# Reading a nanobody interface with a PPOX class oxidoreductase

The target is a PPOX class F420-dependent oxidoreductase from Chloroflexota. Its site includes a stretch around P16, a loop carrying D73, and a helix end spanning K101 to T104.

Target sequence: MPLPLPEAARALLNKPAAHALVVTTNKDGSPHATLVWVEERDGAVTFNTATGRRKWFNMRRNPHILVSVQDPDAPRTYAVFEGDAVMSEEGANDQINRLSKKYTGRESYGGFNDRERRVSVRLDLSRITGMGPWIVK

Starting nanobody: QVQLVESGGGLVQAGGSLRLSCAASGSIDSVNYMGWYRQAPGKERELVAAINRSSDTTYYADSVKGRFTISRDNAKNTVYLQMNSLKPEDTAVYYCAAINALIPLKYWGQGTQVTVSS

Backbone model:
């Protein structure tokens, strides 16, 4: 069963300026890191990507990822969420519009195009590391 | 440039209420949140509440959920923090902030003291 998100981690993920660095594994085993918009949804860490991106291919091959979030109000404080990515196209357009509103204020995401489909990613959380109140000791 | 003018701080007994106001002026087109931070002596400034300027999206720190309510009046470029059921641990300087969540970038007011006595 995935670990539940602590209250402090939910608070971090919902901060207006919180960004996530998503680390996936390339075919050759090397890391791939990208910055994404992030939110807490239904008790889970979630973010959005698209079909055809390197992280999308990487997660299809190996769903075990890290999602790192630095506290935008306390730069030495951060959470690393580790677990298995669960990808879905269902609701992904609604999610990226919601994230666009959160980060830019625009009702609609400006990056829709015909060559890719949006993908919502939920993290089945197995471990939290880092520094901050989300670390249970 | 963004200018922020806070008002509404003061001394209140535990269990009481205060309402903070913050009026923004200047180059606010890039600001997509307004909110409140607080800083107690010897502690880091913490985000208390924020509201998106174009939607109903809000943020509250866990320690204030259910007691504090943030609201806005976009015609006046003003944000309000209704603080109910105040506790001594709410004592701090409260800073209005204007936030661009994308870059990110924050602009600060001068702060207003809130003191909650036992």
């Amino acid at each position: 069963m995935p670990l539940p998100l602590p209250e402090a981690a939910r608070a971090l993920l919902n901060k207006p300026a919180a960004h996530a660095l998503v680390v996936t594994t390339n075919k050759d085993g090397s890391p791939h890191a990208t910055l994404v918009w992030v939110e807490e949804r239904d008790g889970a860490v979630t973010f959005n990507t698209a079909t055809g991106r390197r992280k999308w291919f990487n997660m299809r091959r190996n769903p075990h990822i890290l999602v790192s979030v630095q506290d935008p109000d306390a730069p030495r404080t951060y959470a690393v969420f580790e677990g298995d990515a669960v990808m879905s196209e269902e609701g992904a357009n609604d999610q990226i519009n919601r994230l666009s509103k959160k980060y830019t204020g625009r009702e609609s995401y400006g990056g829709f195009n015909d060559r890719e489909r949006r993908v919502s990613v939920r993290l089945d959380l197995s471990r939290i590391t880092g520094m901050g109140p989300w670390i249970v000791k | 440039q963004v200018q922020l003018v806070e008002s509404g701080g003061g001394l209140v007994q535990a269990g009481g209420s205060l309402r903070l106001s913050c009026a923004a002026s200047g180059s606010i087109d890039s600001v997509n949140y307004m909110g409140w931070y607080r800083q107690a002596p010897g502690k880091e400034r913490e985000l208390v509440a924020a509201i998106n300027r174009s939607s109903d999206t809000t943020y509250y720190a866990d320690s204030v959920k259910g007691r504090f309510t943030i609201s806005r009046d976009n015609a006046k470029n003003t944000v309000y923090l209704q603080m109910n059921s105040l506790k001594p641990e709410d004592t701090a300087v409260y800073y209005c902030a204007a936030i661009n969540a994308l870059i990110p970038l924050k602009y600060w007011g001068q702060g207003t003291q809130v003191t909650v006595s036992s």

All structures and binding effects here come from scoring modelled interfaces, and none is measured. Numbering is sequential along each chain, not by an antibody scheme. Positions refer to the binder, while residues written like P16 belong to the target unless stated otherwise. The parent sequence is the best design so far.

## Around P16 and the helix end

Q: Should Y to M at position 33, A to L at 50 and A to Y at 101 go into affinity maturation? The tyrosine contacts P16 and K102, alanine 50 grazes P16, and alanine 101 rests on P16 and A17.

A: No; they seem to undermine predicted binding severely. No reliable pose emerges, perhaps because larger side chains crowd P16.

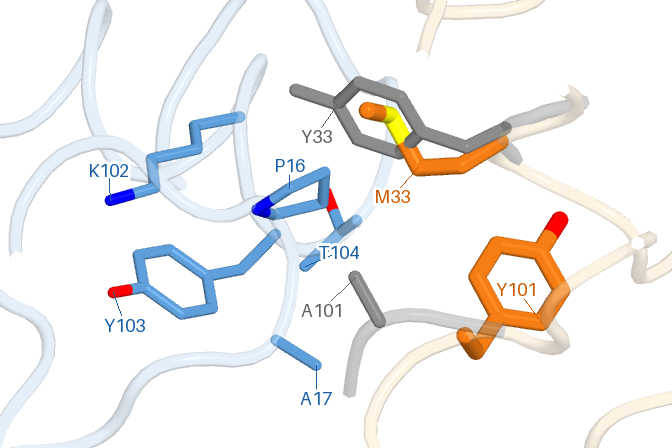
Y to M at 33 and A to Y at 101, overlaid on the parent's pose near P16 and K102, with old side chains gray, new ones orange and target residues blue. The close-ups each come from a single predicted structure, whose polar contacts are dashed; the description keeps to bonds found in a majority of the models.

Q: Is my colleague right that Y to W at position 33, S to G at 55 and A to S at 101 weaken binding? Positions 33 and 101 flank P16, and serine 55 touches K101.

A: No, predicted binding is far stronger, and this becomes the parent sequence. Serine 101 keeps the packing and adds hydrogen bonds to the K102 and Y103 backbone, plausibly because a small hydroxyl fits there. Tryptophan retains P16 and the K102 backbone bond. Glycine loses contact, but the binder's D56 gains a salt bridge to K101.

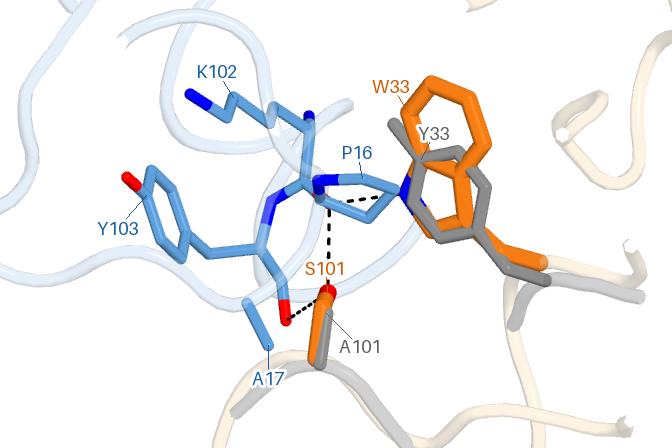
A to S at 101 and Y to W at 33, with P16, A17, K102 and Y103.

Q: Before I order it, is a variant with A to F at position 50, S to W at 101 and P to L at 104 better or worse? These residues graze P16, bond to the helix end and touch A17, respectively.

A: Far worse; predicted binding drops and the placement is uncertain. Tryptophan removes the hydroxyl, and all three changes add bulk that may not fit.

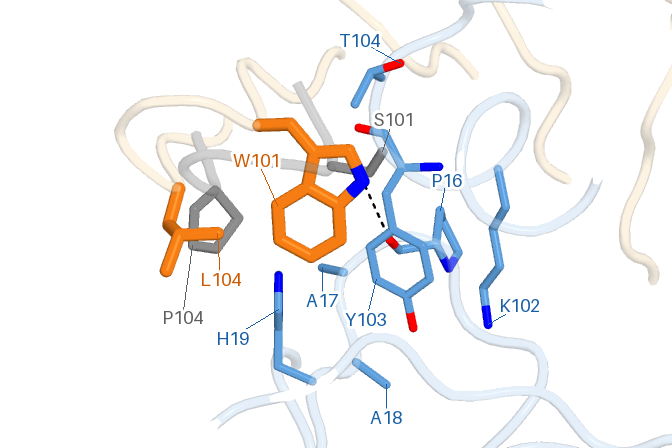
S to W at 101 and P to L at 104, near P16, A17 and Y103.

Q: Should N to D at position 52 and S to G at 101 advance? The asparagine brushes K101, and the serine bonds to K102 and Y103.

A: No; predicted binding suffers greatly, with no dependable pose. Glycine cannot supply serine's side-chain bonds, though the new charge could also matter.

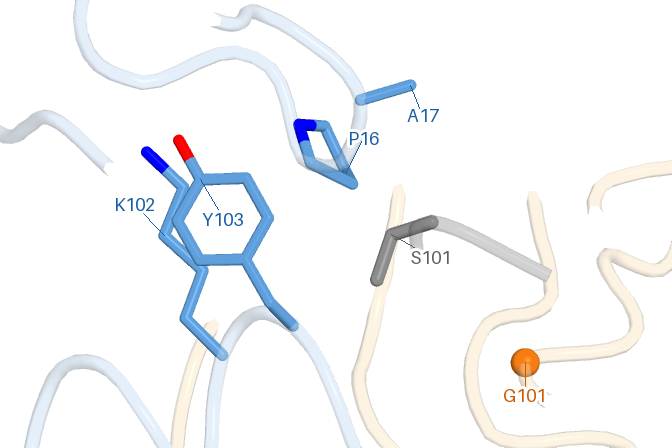
S to G at 101, overlaid on the parent's pose near K102 and Y103.

Q: Do W to V at position 33 and P to Q at 104 weaken binding, as my colleague thinks? The old rings lie against P16 and A17.

A: Yes, greatly, according to the prediction. The model finds no convincing arrangement, possibly because valine cannot cover P16 as an aromatic ring does.

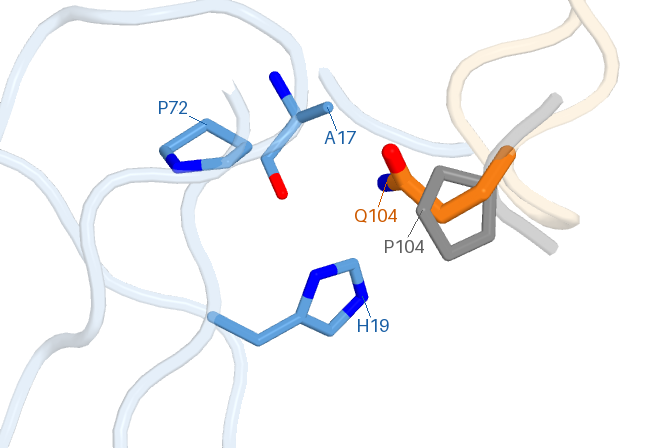
P to Q at 104, overlaid on the parent's pose near A17, H19 and P72.

## CDR3 and its neighbors

Q: Would I to L at position 103 with K to Y at 106 bind better or worse? The isoleucine has no lasting contact; the lysine bonds to the P72 backbone and pairs with D73.

A: Worse; predicted binding drops. Leucine also stays clear of the target, while tyrosine hydrogen-bonds to D73 without the salt bridge or P72 bond. Either change could be responsible.

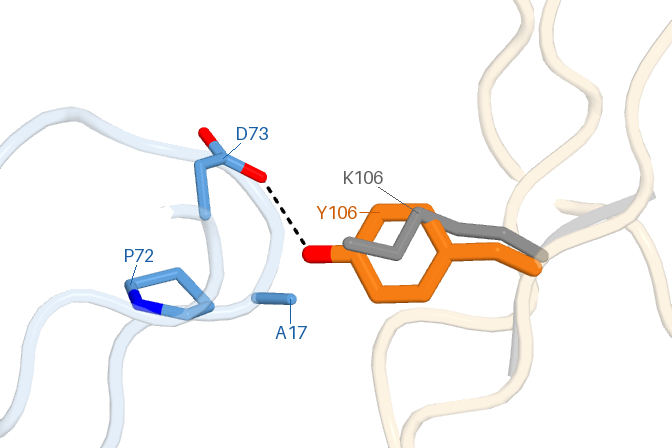
K to Y at 106, with P72 and D73.

Q: Do S to G at position 54 and P to V at 104 belong in the maturation round? The serine bonds to K101, and the proline touches A17.

A: Yes; they seem to boost predicted binding and join the parent sequence. Glycine gives up its contact, valine keeps A17, and the backbone of the binder's L102 gains a bond to H19. Replacing rigid proline may let CDR3 settle.

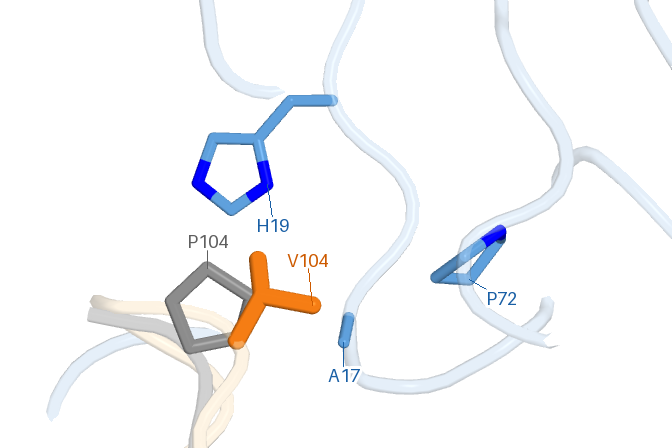
P to V at 104, with A17, H19 and P72.

Q: My colleague expects poorer binding from N to L at position 52, Y to I at 59 and S to R at 101. Is that so? The asparagine skims K101, the tyrosine covers A11, N14 and K15, and the serine bonds to the helix end.

A: Yes, predicted binding is far poorer, with no trustworthy pose. Arginine may be too long, and isoleucine offers less surface than tyrosine.

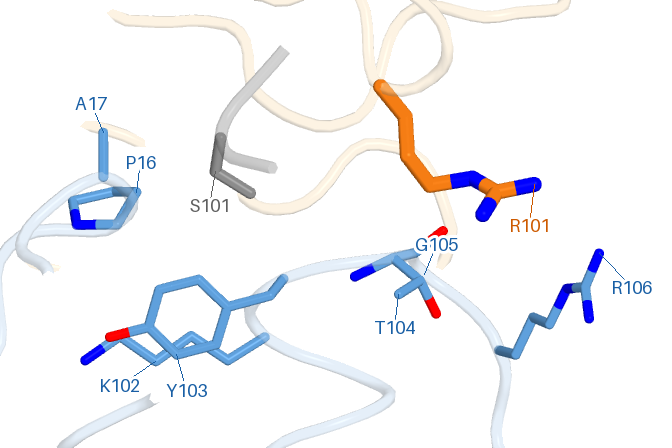
S to R at 101, overlaid on the parent's pose near P16, K102 and Y103.

Q: How would S to P at position 101, V to Y at 104 and K to R at 106 compare? The old residues engage the helix end, A17, and P72 with D73, respectively.

A: Worse; modelled binding falls. Proline packs on P16, A17 and Y103, tyrosine reaches P72, and arginine keeps the salt bridge. Yet serine's bonds and those to H19 and P72 vanish, suggesting that extra packing cannot replace them.

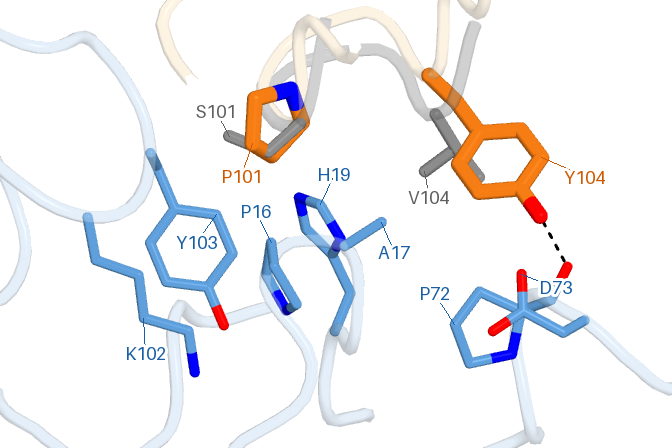
S to P at 101 and V to Y at 104, near A17, P72 and Y103.

Q: Should Y to D at position 59, V to I at 104 and K to Q at 106 go forward? These positions cover the A11 patch, touch A17 and pair with D73.

A: No; they seem to damage predicted binding badly, leaving the pose unresolved. Losing a ring and a salt bridge together may be too costly.

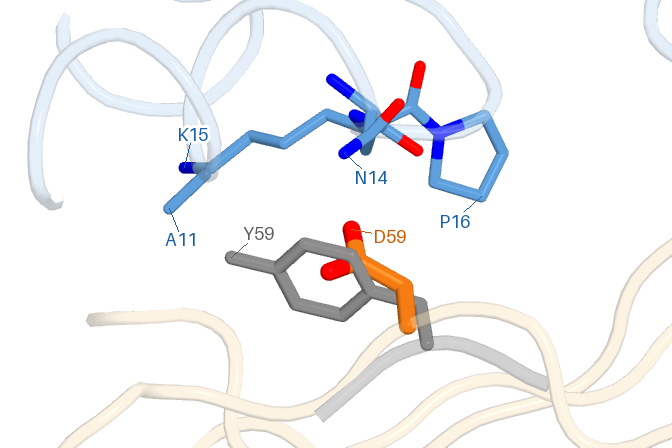
Y to D at 59, overlaid on the parent's pose near A11, N14 and K15.

Q: Is my colleague right to expect weaker binding from W to Y at position 33, S to A at 101 and K to Y at 106? The first two grip P16 and the helix end; the lysine holds P72 and D73.

A: Yes, the prediction is weaker. Tyrosine 33 preserves tryptophan's contacts and tyrosine 106 bonds to D73, but alanine touches only P16. The missing hydroxyl probably contributes.

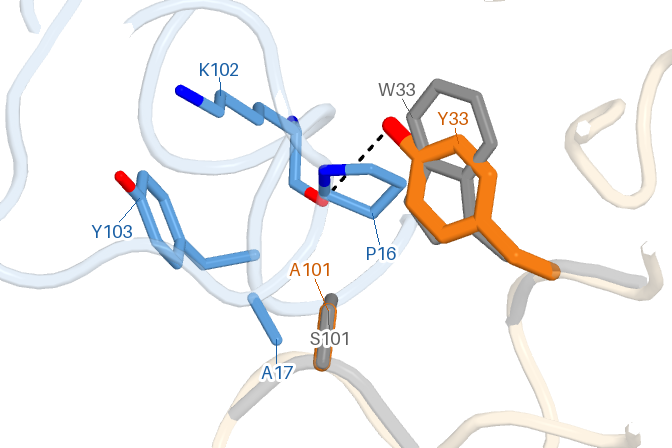
S to A at 101 and W to Y at 33, with P16, K102 and Y103.

## Across the three binding loops

Q: Is ordering N to S at position 32, A to H at 50 and K to G at 106 likely to give a better or worse binder? The asparagine bonds to the K102 and Y103 backbone, the alanine grazes P16, and the lysine pairs with D73.

A: Far worse; predicted binding drops without a credible pose. Serine may be too short, histidine too large, and glycine cannot reach D73.

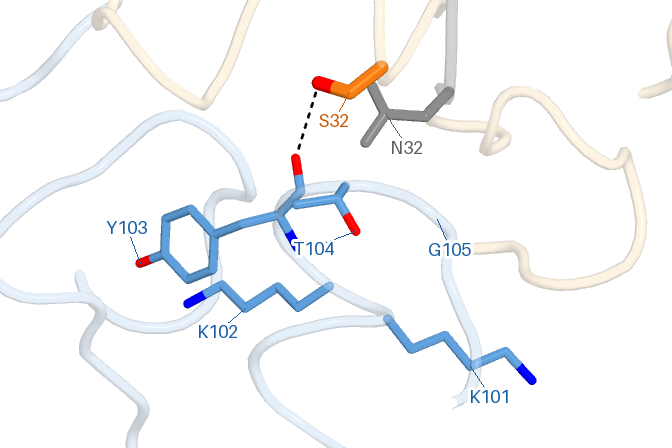
N to S at 32, near K102 and Y103.

Q: Should maturation include Y to F at position 59, L to I at 102 and V to Y at 104? The tyrosine covers the A11 patch, the leucine packs on W37 and Y103, and the valine meets A17.

A: No; predicted binding seems much impaired, and no firm pose appears. Isoleucine's branching might disturb this residue's backbone bonds to H19 and Y103, but the cause is unresolved.

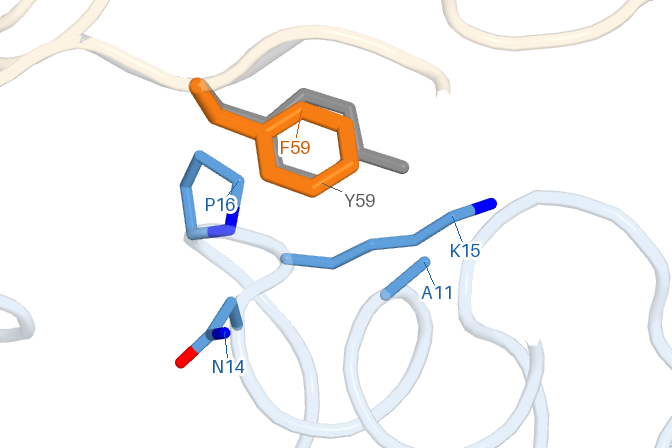
Y to F at 59, overlaid on the parent's pose near A11, N14 and K15.

Q: Does my colleague correctly expect weaker binding from T to L at position 57, L to Q at 105 and K to Y at 106? Only the lysine has steady contacts, with P72 and D73.

A: No, predicted binding is stronger, making this the parent sequence. Leucine 57 packs on K101 and K102, glutamine makes no lasting contact, and tyrosine bonds to D73. Since tyrosine 106 also appears in two weaker variants, leucine against the lysines' hydrocarbon stems is the likelier explanation.

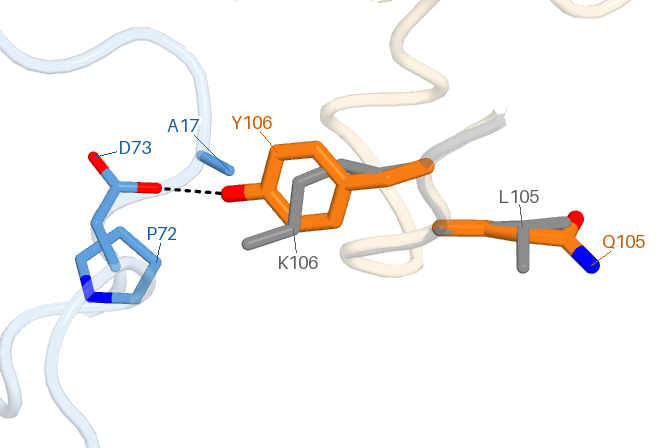
K to Y at 106 and L to Q at 105, with A17, P72 and D73.

Q: Would N to I at position 32, D to R at 56 and V to W at 104 bind better or worse? These residues bond to Y103, pair with K101 and touch A17.

A: Far worse; predicted binding drops. Isoleucine packs on Y103 and T104 without bonding, and arginine loses K101. Tryptophan bonds to A17 and packs on H19, but the binder's bonds to H19 and D73 disappear. These polar losses probably outweigh the packing.

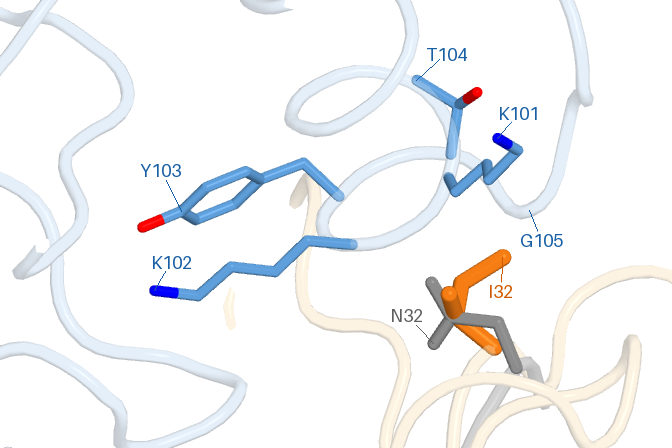
N to I at 32, near Y103 and T104.

Q: Should W to Q at position 33, Y to R at 59 and Y to F at 106 advance? The rings contact P16 and K102, the A11 patch, and D73, respectively.

A: No; they seem to cut predicted binding sharply, with no reliable placement. Two aromatic surfaces and the hydroxyl for D73 are gone, and any could matter.

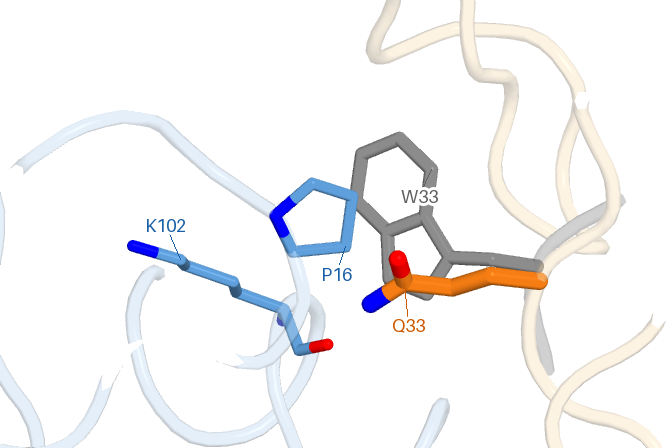
W to Q at 33, overlaid on the parent's pose near P16 and K102.

Q: Do N to L at position 32, Y to W at 59 and S to Y at 101 weaken binding, as my colleague suspects? The asparagine and serine bond to the helix end; the tyrosine covers the A11 patch.

A: Yes, predicted binding is far weaker. Tryptophan adds P16 packing and an A11 backbone bond, but leucine only packs on T104 and tyrosine 101 merely skims it. The binder's L102 loses W37 and its backbone bonds, suggesting that bulk displaces CDR3.

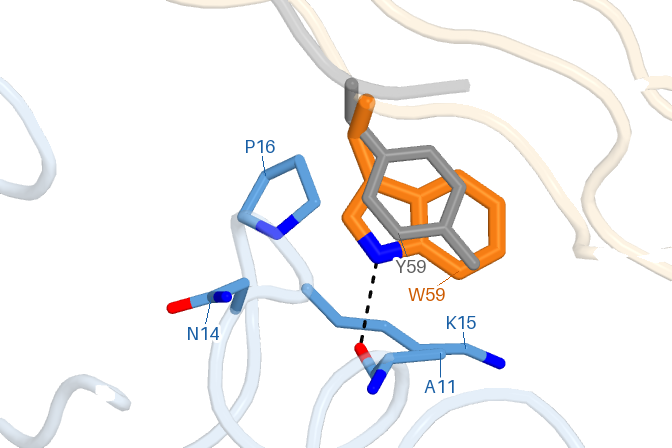
Y to W at 59, with A11, N14, K15 and P16.

## What the target asks of a binder

The best design carries the binder's W33, G54, G55, L57, S101, V104, Q105 and Y106. It has a confidently modelled interface and far better predicted binding than the start.

Final sequence: QVQLVESGGGLVQAGGSLRLSCAASGSIDSVNWMGWYRQAPGKERELVAAINRGGDLTYYADSVKGRFTISRDNAKNTVYLQMNSLKPEDTAVYYCAAINSLIVQYYWGQGTQVTVSS

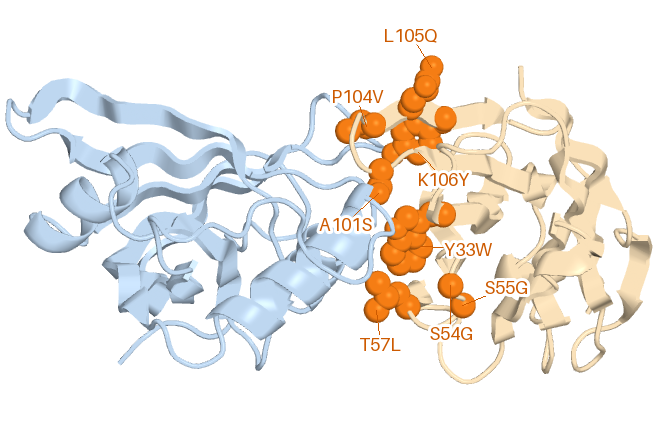
The final complex, with the target pale blue, the binder pale orange and changed side chains as orange spheres.

Because changes come in groups, individual preferences remain inferences. The predictions favor hydrogen bonds to the helix-end backbone from asparagine 32, an aromatic residue at 33 and a small serine at 101. They favor leucine 102 against W37 and Y103, valine 104 against A17, and tyrosine 59 over A11, N14 and K15. Aspartate 56 and leucine 57 complement the charge and stem of K101, while tyrosine 37 and a hydrogen-bond donor at 106 hold D73.

The predictions disfavor bulk at 50 or 101, nonaromatic residues at 33 or 59, and trading hydrogen bonds at the helix end for hydrophobic contact.